Design review of a nanobody against a CRM domain-containing protein

Target, a CRM domain-containing protein: MTDADLRAEAHDLDVTVWVGKGGIEPVIDECNDQLAARDLVKVKFLRAARGGTTVEDLAEDLAEATSADLIETRGNTAVLHR

Starting nanobody, numbered sequentially along the chain: EVQLVESGGRLVRTGGSLRLSCAASGFTVSRTSMGWFRQAPGKEREVVAAISARGGITTHASFVKGRFTISRDNAKNTVYLQMNSLKPEDTAVYYCAALIRKRGRPGSYEEYWGQGTQVTVSS

The predicted pose of the binder on its target:
């Protein structure tokens, strides 16, 4: 898939992973499992997760922890691709 | 009007099981990303499980993996949390939450919360 195709597909995705105050650690394994099963995963960063950091930083950390590419951040969501 | 009402919390023994319910009104759970959170005394509210708007894709936090299962009954507009192998560490107020798209702001979600239901796990 091209980058343009991936971004178009990301636009329609539902959120399947939520990140709260505990940060990304509690959801890394589940995010890995979803990335193994499907092309794209959309993550929502709740208000409590964003205290003291940014959605961009959290999304980059999660992408690194799951060995995924960060396709986009939009509002308080991010889309990962492996 | 969006409302989320949790129920089913009670005292249970270590090793026991409990099912929490979250009755929703003002929106359709089958088209909405839903989640369960908990807040233990003196701690921050933390994610427990989530279920996607479509396809029923579930996510469980590592500390409950294999023990808790989120599910939904679209006919009853209700989300459940099945809790097995309960431990004293699971003692908390459990909250249901929904992500509903903000009107006029694509890609943005409003977070709605219930009032919570108390789960107490005794030794």
């Amino acid at each position: 898939m091209t980058d343009a195709d991936l971004r178009a597909e990301a636009h329609d995705l539902d959120v399947t992973v939520w990140v709260g105050k505990g940060g990304i650690e509690p959801v890394i394994d589940e995010c890995n499992d979803q990335l193994a099963a499907r092309d794209l995963v959309k993550v929502k960063f709740l208000r409590a997760a964003r205290g003291g950091t940014t959605v961009e930083d959290l999304a980059e950390d999660l992408a690194e922890a799951t060995s995924a590419d960060l396709i986009e951040t939009r509002g308080n969501t991010a889309v990962l691709h492996r | 009007e969006v409302q989320l009402v949790e129920s089913g919390g009670r005292l249970v023994r270590t090793g026991g099981s409990l099912r929490l319910s979250c009755a929703a009104s003002g929106f359709t759970v089958s088209r909405t990303s839903m989640g369960w959170f908990r807040q233990a005394p003196g701690k921050e509210r933390e994610v427990v499980a989530a279920i996607s708007a479509r396809g029923g894709i579930t996510t469980h936090a590592s500390f409950v993996k294999g023990r808790f299962t989120i599910s939904r009954d679209n006919a009853k507009n209700t989300v459940y949390l099945q809790m097995n192998s309960l431990k004293p560490e699971d003692t908390a107020v459990y909250y249901c939450a929904a992500l509903i798209r903000k009107r006029g702001r694509p890609g943005s979600y409003e977070e709605y919360w219930g009032q919570g239901t108390q789960v107490t796990v005794s030794s």

All structures and outcomes here are computed predictions, and none was tested by experiment.

Trial 1 put leucine in place of Ala97, isoleucine in place of Tyr109 and lysine in place of Glu111, all in the binder's CDR3. If tested, this variant was expected to come out far behind the starting sequence, which remained the working design. Ala97 had rested against target Trp18, Tyr109 against target Val15 and Thr77, and Glu111 had hydrogen-bonded to the backbone of target Arg47. The variant could not be placed reliably, and no single mutation could be blamed.

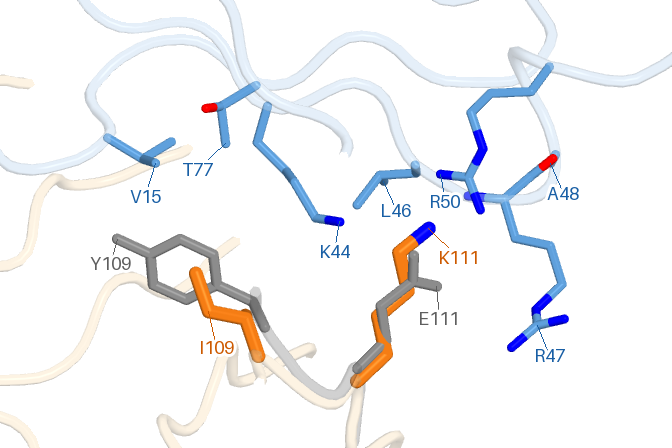
Isoleucine in place of Tyr109 and lysine in place of Glu111, overlaid on the earlier pose, with old side chains gray, new ones orange and target residues, including Val15, Arg47 and Thr77, blue. Here and below, any dashes link polar atoms that lie close in one sampled model; only those that persist from model to model count as bonds in the text.

Trial 2 put phenylalanine in place of Ser52 in CDR2. Swapped into the working design, it impaired predicted binding. The serine had sat against target Thr16. A ring may have been too bulky there, though no dependable pose emerged to show it.

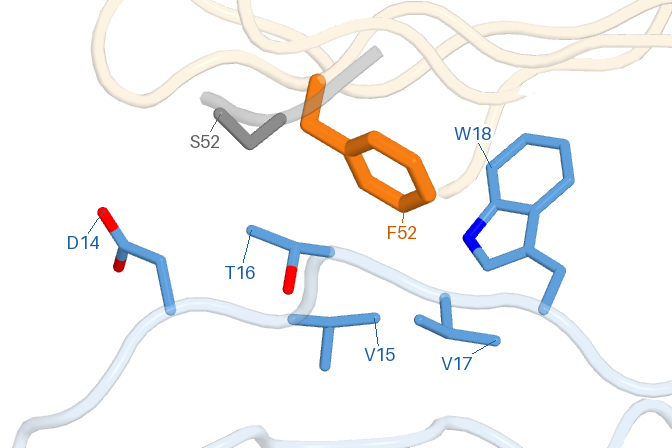
Phenylalanine in place of Ser52, with target Asp14 through Trp18.

Trial 3 combined phenylalanine in place of Ser33 in CDR1 with asparagine in place of Ser52 and aspartate in place of Ile57 in CDR2. The outcome was a predicted loss of binding. Ser33 had hydrogen-bonded to the target's Trp18 and Val15 backbone, while Ile57 had touched target Thr16, Gln34 and Arg38. Giving up that hydroxyl or that nonpolar surface could have hurt, but the new binding geometry was uncertain.

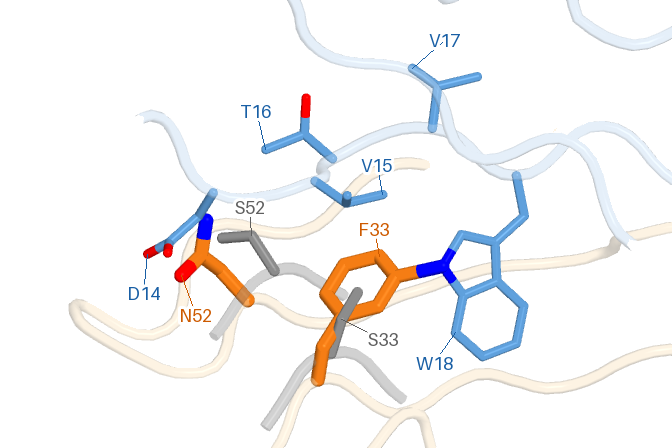
Phenylalanine in place of Ser33 and asparagine in place of Ser52, with target Val15, Thr16 and Trp18.

Trial 4 put glutamine in place of Thr59 in CDR2. It was predicted to come out ahead, and it entered the working design. Threonine had hydrogen-bonded to the target's Thr16 backbone and Gln34. Glutamine kept the contact with target Glu30, added Val17 and bonded instead to the backbone of Trp18. Its longer reach to this target strand probably outweighed the loss of a backbone hydrogen bond between binder Ser62 and target Pro26.

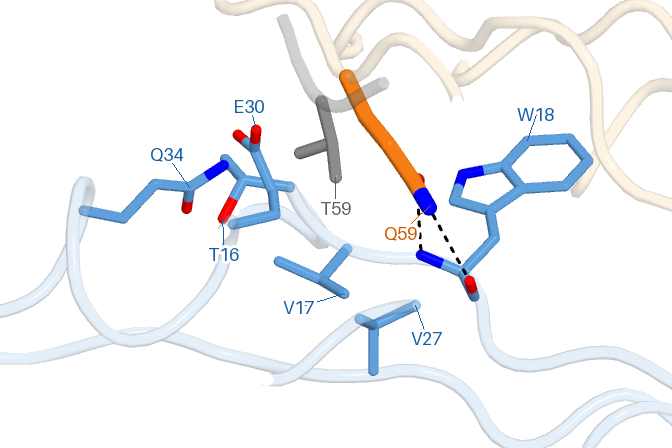
Glutamine in place of Thr59, with target Thr16, Val17, Trp18 and Glu30.

Trial 5 put asparagine in place of Arg54 and tryptophan in place of Gln59 in CDR2, with lysine in place of Ala98 in CDR3. Together they severely impaired modelled binding. Arg54's salt bridge to target Asp14 and Gln59's amide were removed, and a charge was introduced where Ala98 had grazed target Trp18. With no trustworthy pose, any of these could have been responsible.

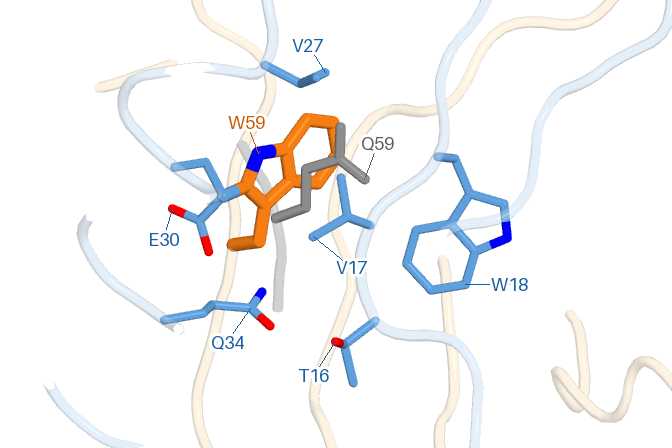
Tryptophan in place of Gln59, with target Val17, Trp18 and Glu30.

Trial 6 put phenylalanine in place of Ser52, now alongside Gln59. The outcome was a large loss of predicted binding. Serine had only brushed target Val15 and Thr16, and the variant found no convincing placement, suggesting that light contact did not mean spare room.

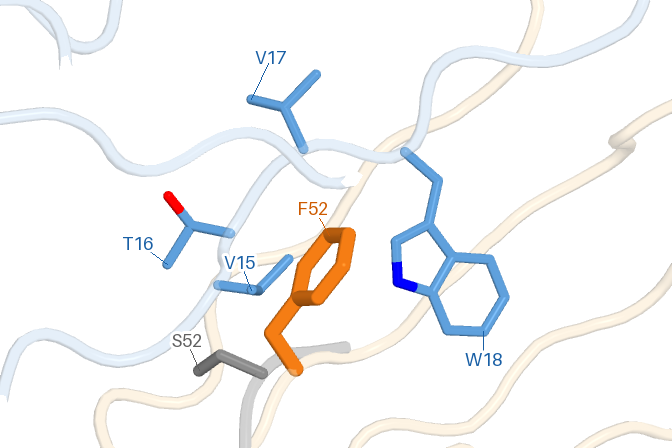
Phenylalanine in place of Ser52, with target Val15 through Trp18.

Trial 7 paired phenylalanine in place of Ser52 with threonine in place of Met34 in CDR1. The pair was expected to fall far behind the working design. Binder position 34 hardly met target Trp18 with either side chain. The phenylalanine lay along target Val15 through Trp18, but binder Arg54 lost hydrogen bonds to target Asp12 and Asp14, and binder Gln59 lost its contact with target Glu30. The ring seemed to gain its contacts at its neighbours' expense.

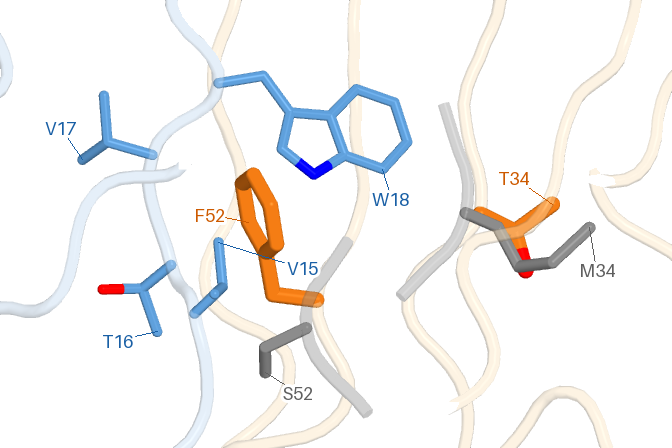
Phenylalanine in place of Ser52 and threonine in place of Met34, with target Val15 through Trp18.

Trial 8 put leucine in place of Arg54. Swapped into the working design, it weakened predicted binding. The binder's backbone hydrogen bond to target Asp14 survived, but the salt bridge and packing with that residue went, as did a bond to the backbone of target Asp12. A hydrophobic side chain probably offered this acidic loop nothing in return.

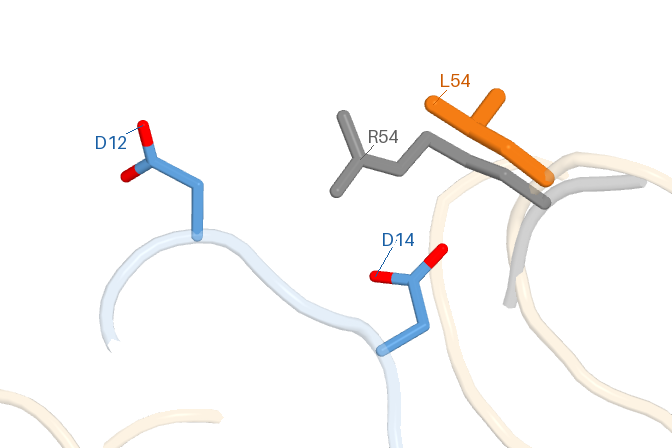
Leucine in place of Arg54, with target Asp12 and Asp14.

Trial 9 put threonine in place of Met34, glycine in place of Arg54 and, in CDR3, glutamate in place of Arg101. The outcome was a gain in predicted binding, and all three were carried forward. Both arginines' salt bridges to target Asp14 disappeared. Gly54 kept only the backbone bond to it, Glu101 made no lasting contact, and Thr34 still only skimmed target Trp18. These contacts did not explain the gain. Glycine may have eased the CDR2 turn as leucine could not, but its effect was not isolated.

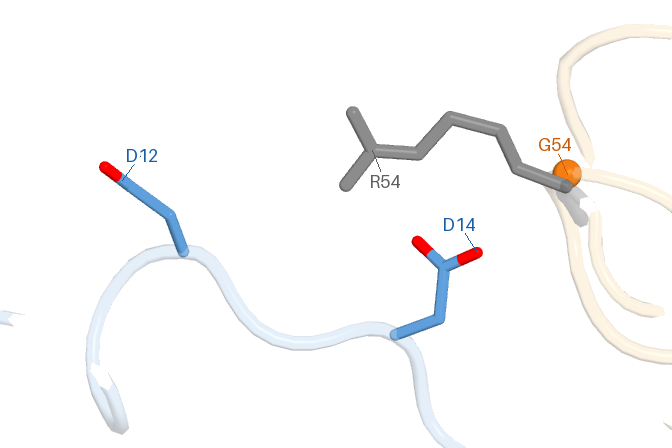
Glycine in place of Arg54, with target Asp12 and Asp14.

Trial 10 put alanine in place of Ser33 and, in CDR3, aspartate in place of Gly107. If tested, the pair was expected to come out ahead, and both joined the working design. Alanine gave up a hydrogen bond to target Trp18. Where glycine had scarcely reached the target, aspartate formed a salt bridge with its Lys42 and lay against its Arg74, though near the like-charged Glu72. Elsewhere, binder Ser52 gained contact with target Asp14, and binder Gln59 lost packing against target Trp18. The salt bridge was a plausible source of the gain, but neither mutation was tried alone.

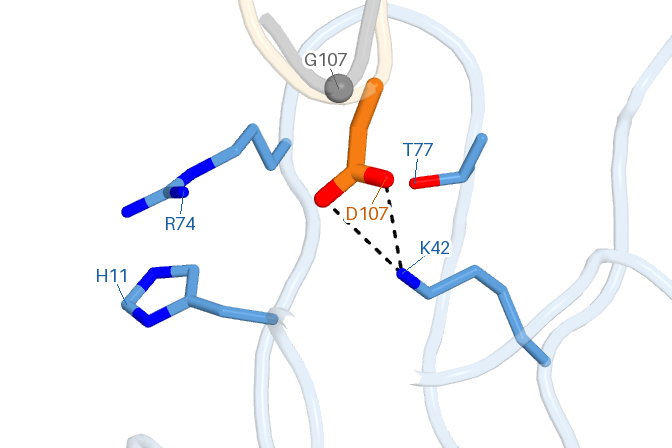
Aspartate in place of Gly107, with target Lys42, Arg74 and Thr77.

Trial 11 put aspartate in place of Glu111. This shortening sharply impaired predicted binding. The salt bridge to target Lys44 and the contact with Leu46 remained, but packing against target Arg47 and the hydrogen bond to its backbone were lost. New contacts from binder Leu99, Asp107 and Tyr109 did not compensate, which suggested that glutamate's reach mattered beyond its charge.

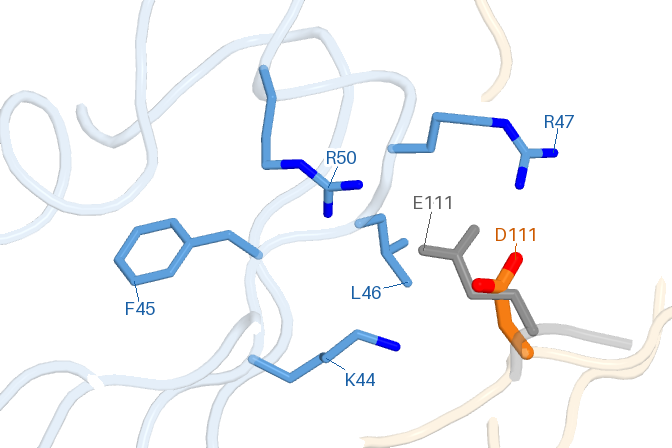
Aspartate in place of Glu111, with target Lys44, Leu46 and Arg47.

Trial 12 put arginine in place of Lys102 in CDR3. The outcome was no real change in predicted binding, and lysine stayed. Neither side chain engaged the target consistently, and the charge was unchanged.

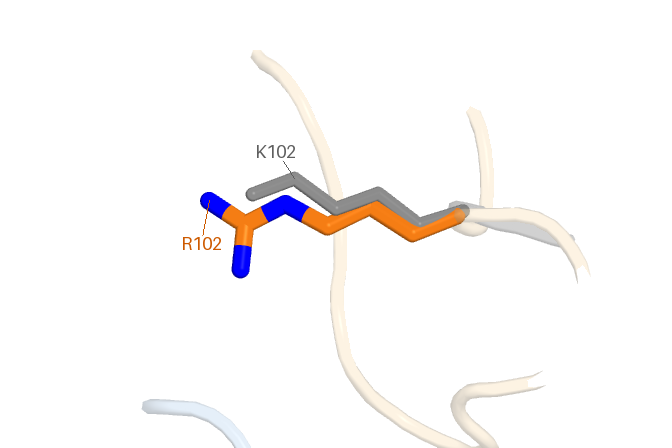
Arginine in place of Lys102, with no target residue near enough to draw.

Trial 13 put arginine in place of Gly54, threonine in place of Gln59 and, in CDR3, glutamate in place of Arg105. The variant was predicted to trail the working design by a wide margin. Arg54 recovered its interactions with target Asp12 and Asp14, while binder Ser52 lost contact with Asp14. Thr59 bonded to the target backbone at Thr16 instead of Trp18 and no longer touched Val17, a possible cause of the loss. Binder position 105 had no stable contact either way.

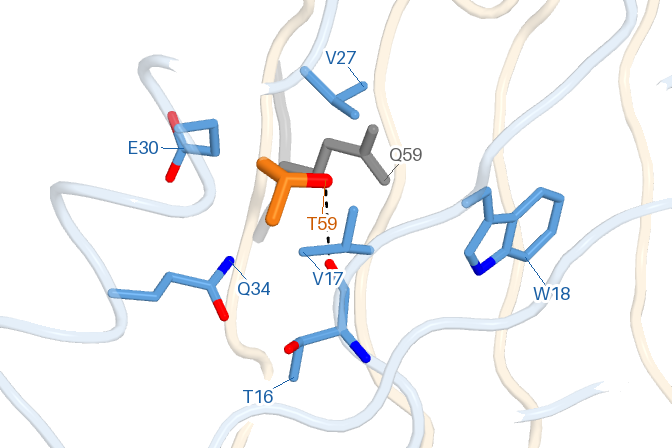
Threonine in place of Gln59, with target Thr16, Val17, Trp18 and Glu30.

Trial 14 put arginine in place of Leu99, lysine in place of Asp107 and histidine in place of Tyr109. Swapped into CDR3, they greatly reduced modelled binding. Leu99 and Tyr109 had both lain against target Lys44, and Asp107 had paired with target Lys42. Added positive charge may have been repelled by these basic strands, although no reliable pose was available to check.

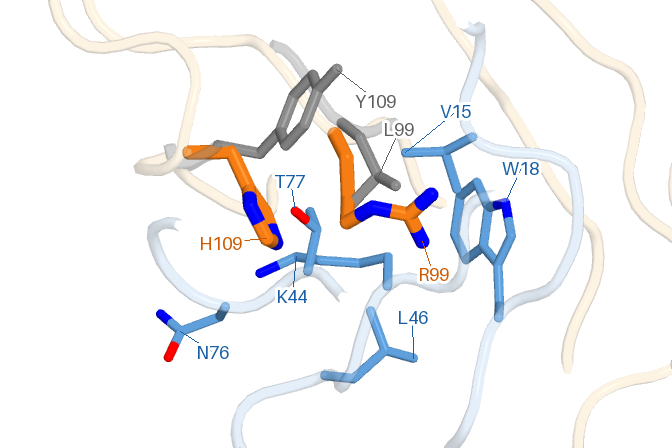
Arginine in place of Leu99 and histidine in place of Tyr109, overlaid on the earlier pose, with target Val15, Trp18, Lys44 and Thr77.

Trial 15 put valine in place of Ala50 and threonine in place of Gln59 in CDR2, with serine in place of Pro106 in CDR3. The outcome was a large predicted loss of binding. Valine met target Trp18 as alanine had, and serine, like proline, only grazed target Arg74. The clearest change was at Thr59, which again missed the target's Val17 and Trp18 backbone.

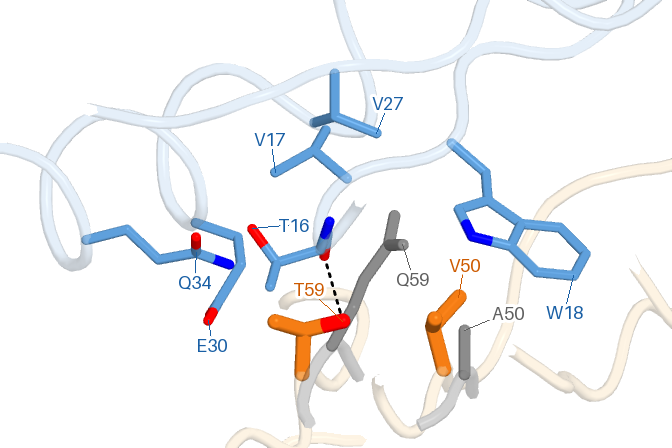
Threonine in place of Gln59 and valine in place of Ala50, with target Val17, Trp18 and Glu30.

Trial 16 put threonine in place of Gln59 alone. If tested, it was expected to come out far behind the working design. Threonine kept only the contact with target Glu30, losing Val17 and the bond to the Trp18 backbone. This reversion could therefore have accounted for trials 13 and 15, leaving the effects of their other mutations unresolved.

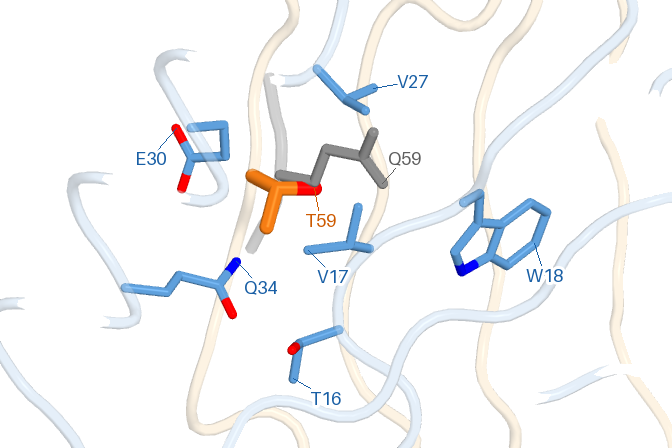
Threonine in place of Gln59, with target Val17, Trp18, Glu30 and Gln34.

The best design overall came from trial 10. It carried Ala33, Thr34, Gly54, Gln59, Glu101 and Asp107 and was predicted to bind far better than the start, with moderate confidence in its modelled interface.

Final nanobody: EVQLVESGGRLVRTGGSLRLSCAASGFTVSRTATGWFRQAPGKEREVVAAISAGGGITQHASFVKGRFTISRDNAKNTVYLQMNSLKPEDTAVYYCAALIEKRGRPDSYEEYWGQGTQVTVSS

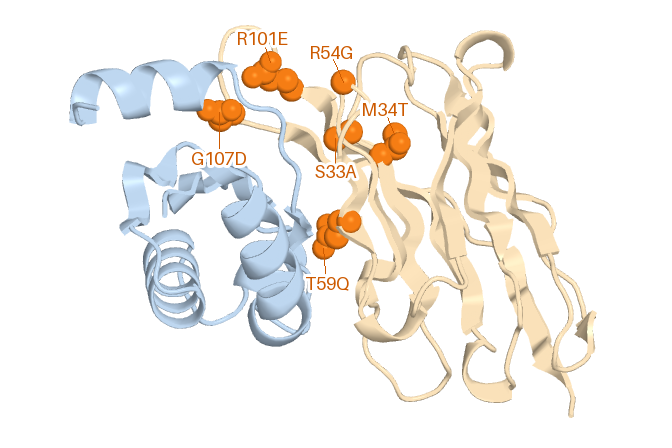
The final complex, with the target pale blue, the binder pale orange and side chains that differ from the start as orange spheres.

The predictions favored a binder that surrounded target Trp18 with nonpolar side chains, here Phe37, Ala50, Ala97 and Leu99, and covered target Val15, Lys44 and Thr77 with Tyr109, although none of these positions was varied alone. The firmest preferences were for two long polar side chains that reached the target backbone: glutamine at binder position 59, bonding to Trp18, and glutamate at 111, bonding to Arg47 while pairing with Lys44. Aspartate at 107, facing target Lys42 and Arg74, was favored in combination, as were alanine at 33 and glycine at 54. The predictions argued against shortening binder residue 59 or 111, a bulky ring at 52, leucine at 54 and, less certainly, added positive charge on the contact face of CDR3.